# A minibinder against a carboxypeptidase-like regulatory domain

The target is a carboxypeptidase-like regulatory domain-containing protein from Flavobacteriales.

Target sequence: MIKNLNILIFTFLISTCLYPNGIVSGTVIDCKTNLPIPGAEIIINKSQLNQKLKLTDFDGYFELDISDDTKEIFIRYPKYKEIKINISDSKNLGEIILFKRGCKNR

Starting binder sequence: SLEEKILELAQEISEKFAKAVRILIEKHKNGSPKDLIEDIEDAAEKYTWYFKFMLKIILEEYEEENQ

Structure prediction before any mutation:
């Protein structure tokens, strides 16, 4: 019944080798409430027409496994200003604040 | 199963939303009740959107497994 699941489990175990990829991470925060934004869309604009959808989790956190030639990502959420982030030296982007109309420090 | 994934999602969202509300109540402890309710409504919209979106993901994964 779940024989395909067993194959996936074995593949997962093999994938724990010592060759980490370039992983970019960050946490998306609402400018007004300072709460994490779940479901913010992370867009790799460079070469993929139909890239797999990537969203922040309940803590606003995301991880991307991207190629070394990716130089920027975009983060968007409805009614918030889309932000472009340049990926250069640091792959840990920290807290990323999204701004919307009326985000004026209270 | 499909139903288990739906229930797990609903439980997680409920817990995270309750936590967000408690944070907002503390943030607005000496502030306007109107501002508190507006922030809660905004958070509710985000969690509802995320719940609906994740339901679509759950359905897509189920359909791929049962083609």

Every structure and binding outcome here is a computed prediction, with no experimental measurement behind it.

## Charged residues facing target D59 and K100

Problem: With K16F, on the binder's helix 1, is binding to the target tightened or loosened?

Solution: Loosened, by the look of the prediction. Binder K16 lies against target F58 and forms a salt bridge with target D59. Phenylalanine replaces that flexible, charged chain with a bulky ring. The mutant cannot be placed reliably on the target, so there are no new contacts to explain the loss. The starting design remains the running best.

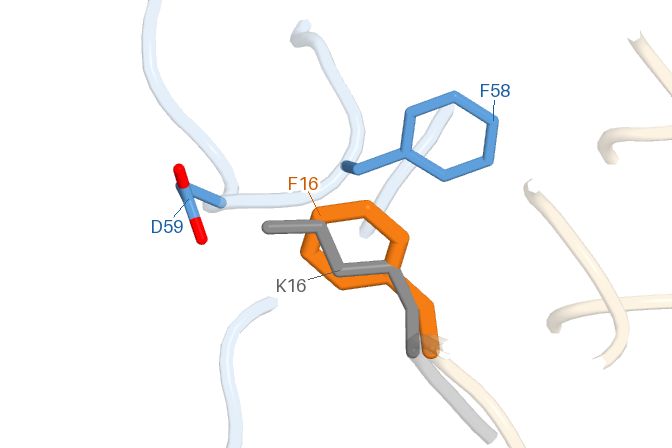
Binder K16F beside target F58 and D59, with the old side chain gray, the new one orange and target residues blue. These views use one predicted model apiece and draw its polar contacts as dashes; the text follows the consensus of the predictions, so the two can differ.

Problem: Is D42Y, on the binder's helix 2, deleterious to binding?

Solution: Yes, it is predicted to be severely deleterious. Binder D42 pairs with the positive charge of target K100, although it also sits near the negative target D30. Tyrosine removes both attraction and repulsion while adding bulk. Either size or lost charge could matter, but the modelling yields no trustworthy complex to inspect. D42 stays.

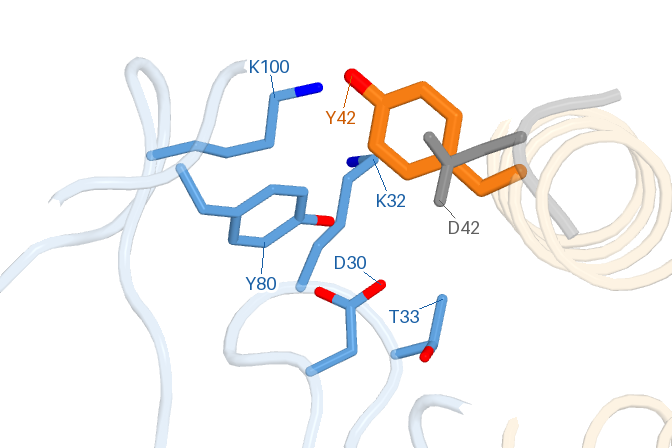
Binder D42Y among target D30, K32, T33, Y80 and K100.

## Helix 2 beside target G39 and Y77

Problem: Good or bad for binding: W49R, on helix 2?

Solution: Good, by a large predicted margin. Binder W49 rests against target G39 and Y77. Arginine keeps the Y77 contact, reaches target P78 and hydrogen-bonds to the backbone of G39. It probably suits this spot because its long stem can lie along rings while its polar tip satisfies an exposed backbone group. This mutant becomes the running best.

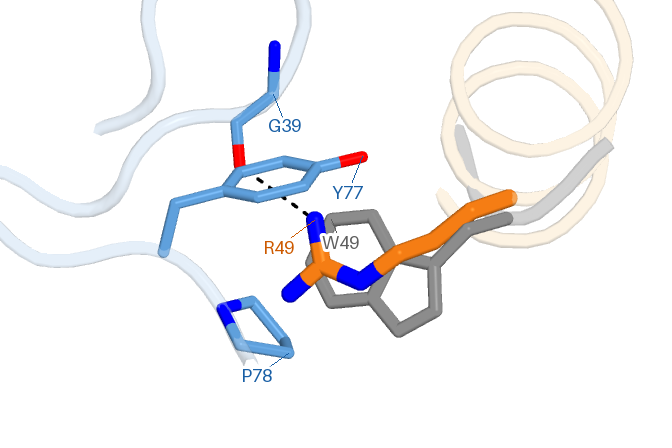
Binder W49R with target G39, Y77 and P78.

## The face of helix 1

Problem: Should we worry that I23M and L24R, made together on helix 1, might wreck binding?

Solution: Yes, binding is predicted to worsen greatly. Binder M23 touches target L35, as isoleucine does. Binder L24 covers target T33 and L35, whereas arginine keeps only L35. Other contacts also disappear, including the salt bridge from binder D39 to target K32. A charge beside hydrophobic L35 is a plausible cost, though this pair alone cannot assign blame. Neither mutation is kept.

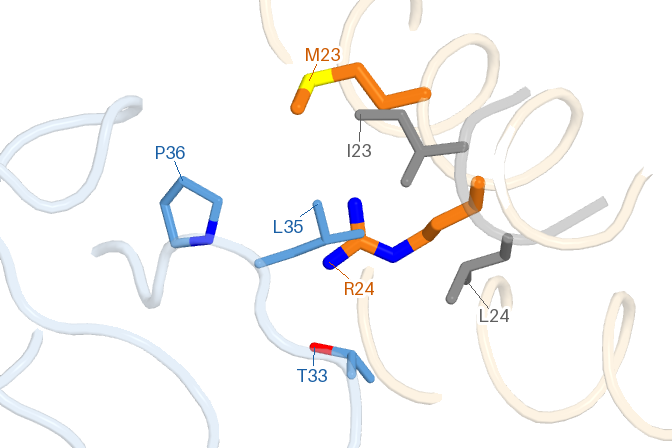
Binder I23M and L24R near target T33, L35 and P36.

Problem: How does binding shift, if at all, with K27F on helix 1?

Solution: It shifts downward in the prediction. Binder K27 donates a hydrogen bond to the backbone of target K32. Phenylalanine has no side-chain donor and leans on target T33 instead. Farther away, binder K46 loses its salt bridge to target D30, while binder E45 gains one to target K79, so the cost may be partly indirect. K27 stays.

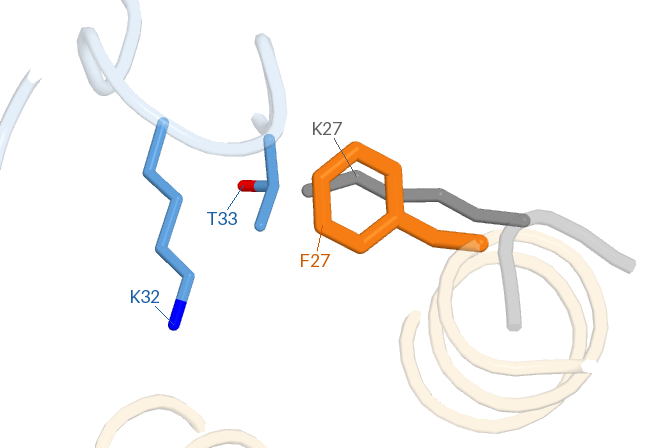
Binder K27F next to target K32 and T33.

Problem: Should K16N, on helix 1, be avoided?

Solution: Not necessarily; it is predicted to be about neutral. Asparagine keeps lysine's contact with target F58 and gives up the salt bridge to target D59. That bridge therefore seems dispensable, which suggests that the trouble with K16F involves the ring's bulk or hydrophobicity more than the missing charge. The running best keeps K16.

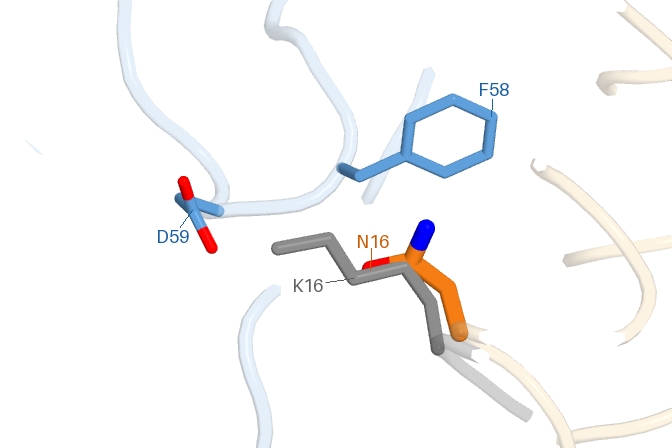
Binder K16N beside target F58 and D59.

## Helix 2 across target P38 and L55

Problem: With Y47H and Y50A together on helix 2, is binding tightened or loosened?

Solution: Tightened, according to the prediction. Binder Y47 touches target P38, and histidine touches both P38 and F58. Binder Y50 spreads over target P38, G39, D57 and F58; alanine keeps P38 and F58, while binder M54 now meets target D57 and F58. Smaller side chains may let the helix settle more comfortably, but neither mutation can be credited alone. Both join W49R in the running best.

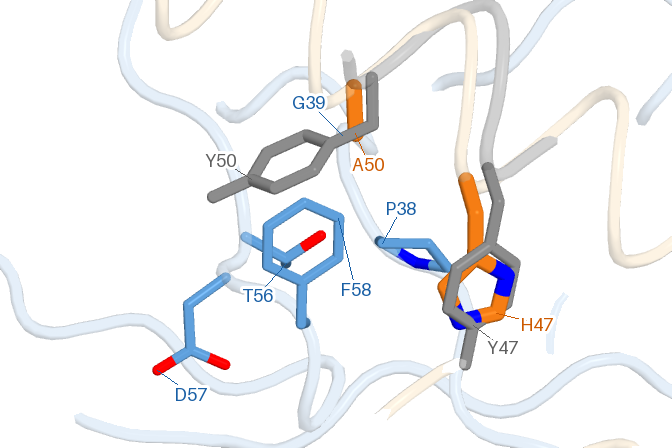
Binder Y47H and Y50A facing target P38, G39, T56, D57 and F58.

Problem: Is F53L, farther along helix 2, deleterious to binding?

Solution: No; it is computed to be advantageous. Binder F53 touches the target's L53 and L55. The new leucine keeps only target L55, a strand residue that binder I57 now also reaches. A compact hydrophobic side chain may fit this strand better, even though binder K46 loses touch with target I37 and binder R49 loses a salt bridge to target E41. F53L is carried forward.

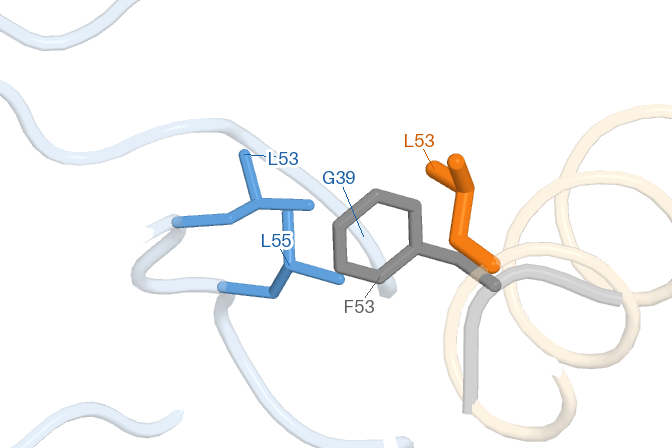
Binder F53L with the target's G39, L53 and L55.

Problem: Good or bad for binding: K46Y, on helix 2?

Solution: Bad, with a large predicted loss. Binder K46 forms a salt bridge with target D30, hydrogen-bonds to target Y80 and lies against target P38, Y77 and Y80. Tyrosine touches D30, P38 and Y77 and hydrogen-bonds to target T33, but loses the charge pairing and Y80. This site appears to favor a slender chain with a positive tip, and new salt bridges from binder D42 to target K32 and K100 do not compensate. K46 stays.

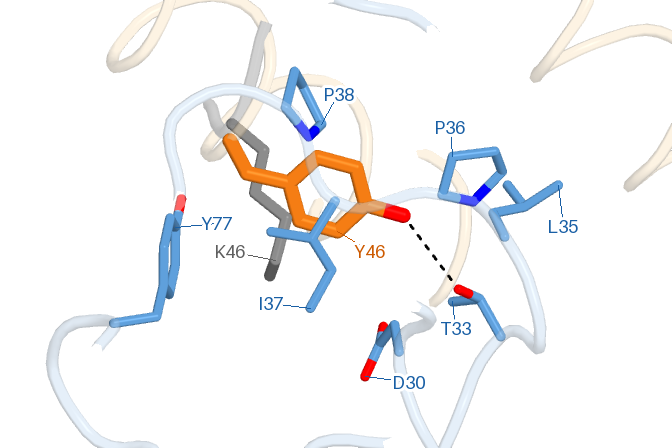
Binder K46Y among target residues including D30, T33, P38 and Y77.

Problem: Is there reason to fear for binding when K16I on helix 1 is combined with A50W on helix 2?

Solution: Yes, binding is expected to fall sharply. Binder I16 keeps target F58 but loses target D59. Binder W50 touches target P38 and F58, as alanine does, yet binder I13, A20 and K46 lose their respective contacts with target F58, L35 and P38. Tryptophan may be wedging the surfaces apart, although its effect is not separated from that of K16I. Both are dropped.

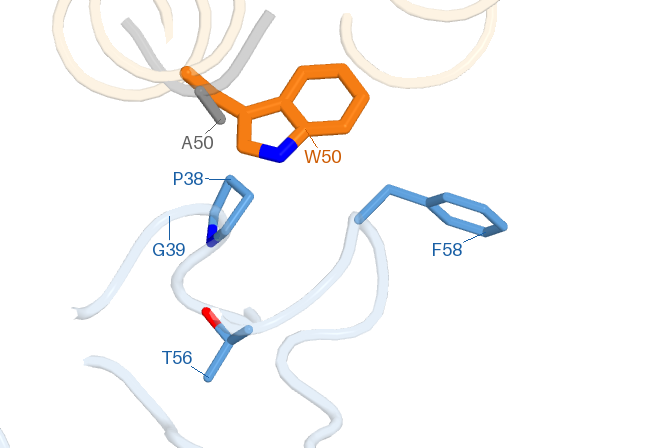
Binder A50W against target P38, G39, T56 and F58.

## Around target T33, L35 and F58

Problem: Which way, if any, does binding shift with K27E on helix 1 and D39S on helix 2?

Solution: Predicted binding doesn't appreciably shift. In the running best, binder K27 hydrogen-bonds to the backbone of target T33, and binder D39 rests against the same residue. Glutamate only grazes T33, and serine finds no lasting partner. These contacts seem to contribute little, so a lost hydrogen bond alone is unlikely to explain K27F. The running best is unchanged.

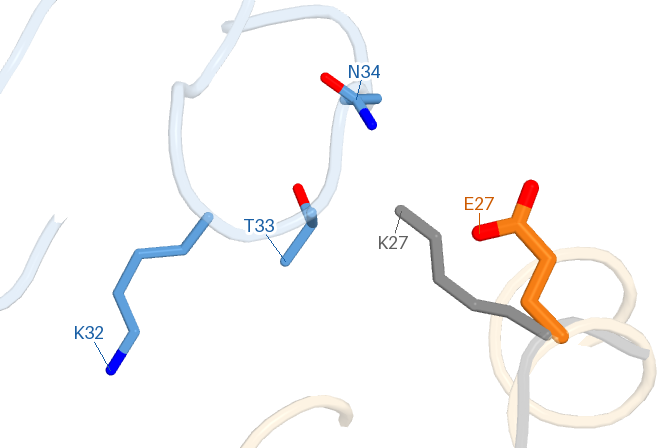
Binder K27E near target K32, T33 and N34.

Problem: Should M54F, on helix 2, be avoided?

Solution: Not necessarily; its computed effect is neutral. Binder M54 lies over target D57 and F58. Phenylalanine keeps both and extends to target L55, while binder I57 loses its own contact with L55. One hydrophobic contact seems simply to replace another. M54 stays.

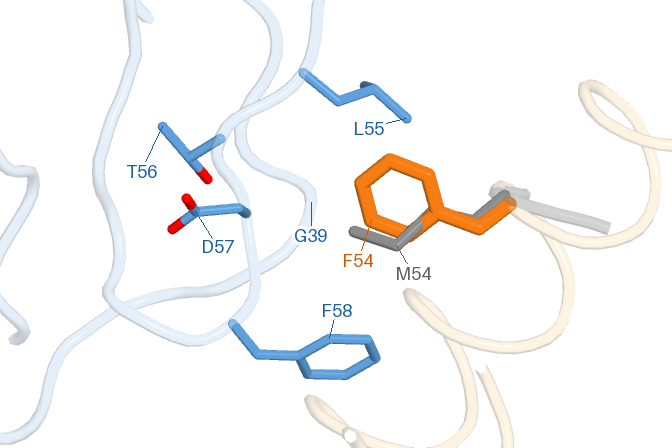
Binder M54F with target G39, L55, T56, D57 and F58.

Problem: Does I13M, on helix 1, tighten or loosen binding?

Solution: Seemingly neither, in the prediction. Isoleucine and methionine both offer a hydrophobic surface to the ring of target F58. Binder L9 also reaches that ring in the mutant, with no evident benefit. The running best keeps I13.

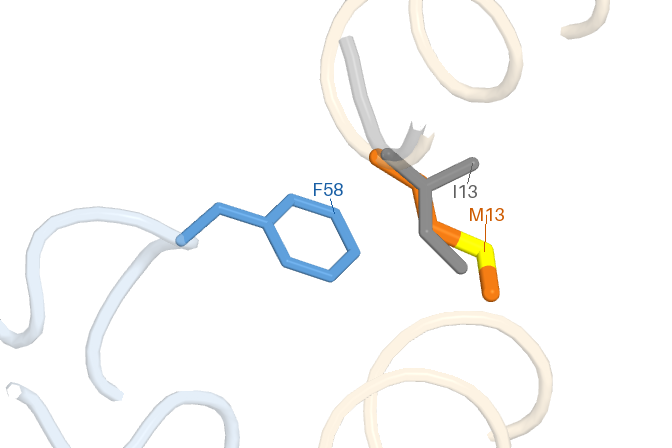
Binder I13M against target F58.

Problem: Is I23L, on helix 1, deleterious to binding?

Solution: No, it is modelled as neutral. Leucine matches isoleucine in size and retains the contact with target L35. Binder A20 slips away from L35 while binder K27 settles against target T33. Side-chain branching appears to matter little here, and I23 stays.

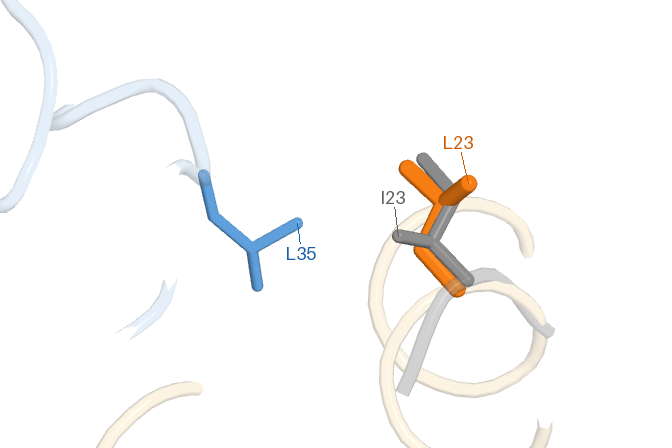
Binder I23L against target L35.

Problem: Good or bad for binding: A20V on helix 1 together with A50D on helix 2?

Solution: Bad, and the predicted drop is large. Binder A20 sits against target L35, which valine hardly brushes. Binder D50 keeps alanine's contacts with target P38 and F58 and adds a hydrogen bond to the backbone of target G39. Stripping water from a carboxylate between proline and phenylalanine may cost more than that bond repays, though valine could share the blame. Neither mutation is kept.

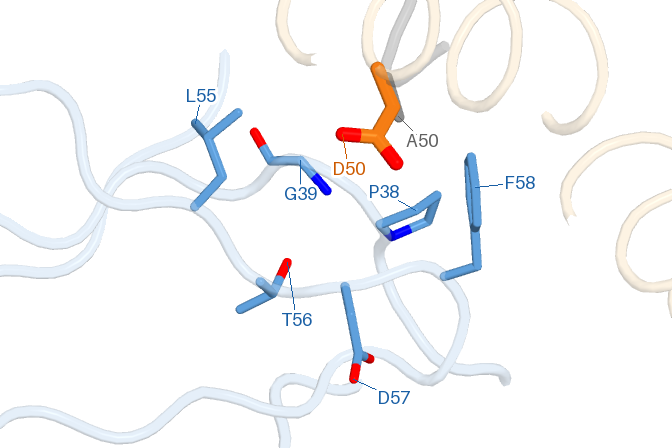
Binder A50D among target residues including P38, G39, D57 and F58.

Problem: Should we worry that D39L, on helix 2, might spoil binding?

Solution: No, it is predicted to leave binding much as it is. Binder D39 touches target T33, whereas leucine only skims target K32 and T33. As with serine earlier, losing the aspartate has no clear cost, which suggests a tolerant position. The running best keeps D39.

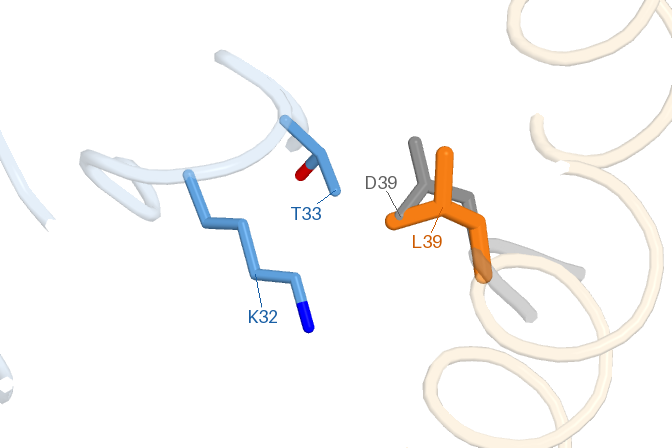
Binder D39L near target K32 and T33.

Problem: How does binding shift, if at all, with I23M alone on helix 1?

Solution: It stays about level in the prediction. Methionine preserves isoleucine's contact with target L35, while binder A20 loses L35 and binder K27 moves against target T33. This points to L24R as the likely cause of the earlier loss with I23M and L24R, although the running best has since changed. I23M is not carried forward.

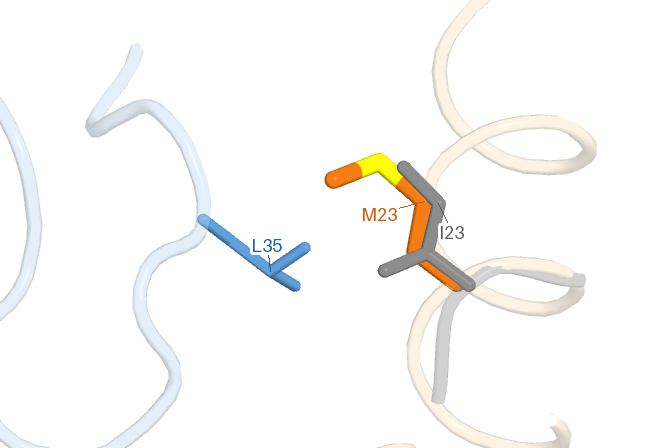
Binder I23M against target L35.

## The interface as a whole

The best design overall carries Y47H, W49R, Y50A and F53L, and is predicted to bind far better than the starting design.

Final binder sequence: SLEEKILELAQEISEKFAKAVRILIEKHKNGSPKDLIEDIEDAAEKHTRAFKLMLKIILEEYEEENQ

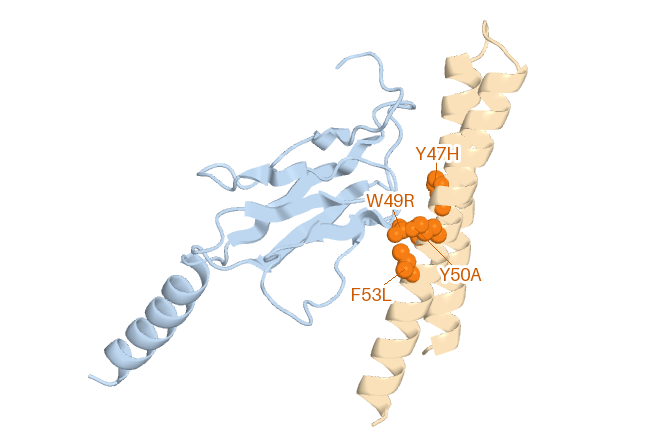
The final complex, with the target pale blue, the binder pale orange and the side chains that differ from the start shown as orange spheres.

What does this target want from a binder? On helix 2, the predictions favor long, positively charged side chains at positions 46 and 49: lysine to meet target D30 and Y80, and arginine to lie along target Y77 and P78 while bonding to the G39 backbone. They favor binder H47 and A50, as a pair, over target P38 and F58. Farther along, binder L53 and I57 cover target L55, and either methionine or phenylalanine serves at binder position 54.

On helix 1, the predictions favor hydrophobic side chains at position 13, against target F58, and at positions 23 and 24, against target L35. Similar residues are interchangeable at binder positions 13 and 23. Binder position 16 accepts lysine or asparagine, and position 39 on helix 2 appears permissive.

The binder mutations they disfavor are aromatic rings at positions 16, 27, 42 and 46. Less certainly, because the evidence comes from paired mutations, they also advise against arginine at position 24 and against tryptophan or aspartate at position 50.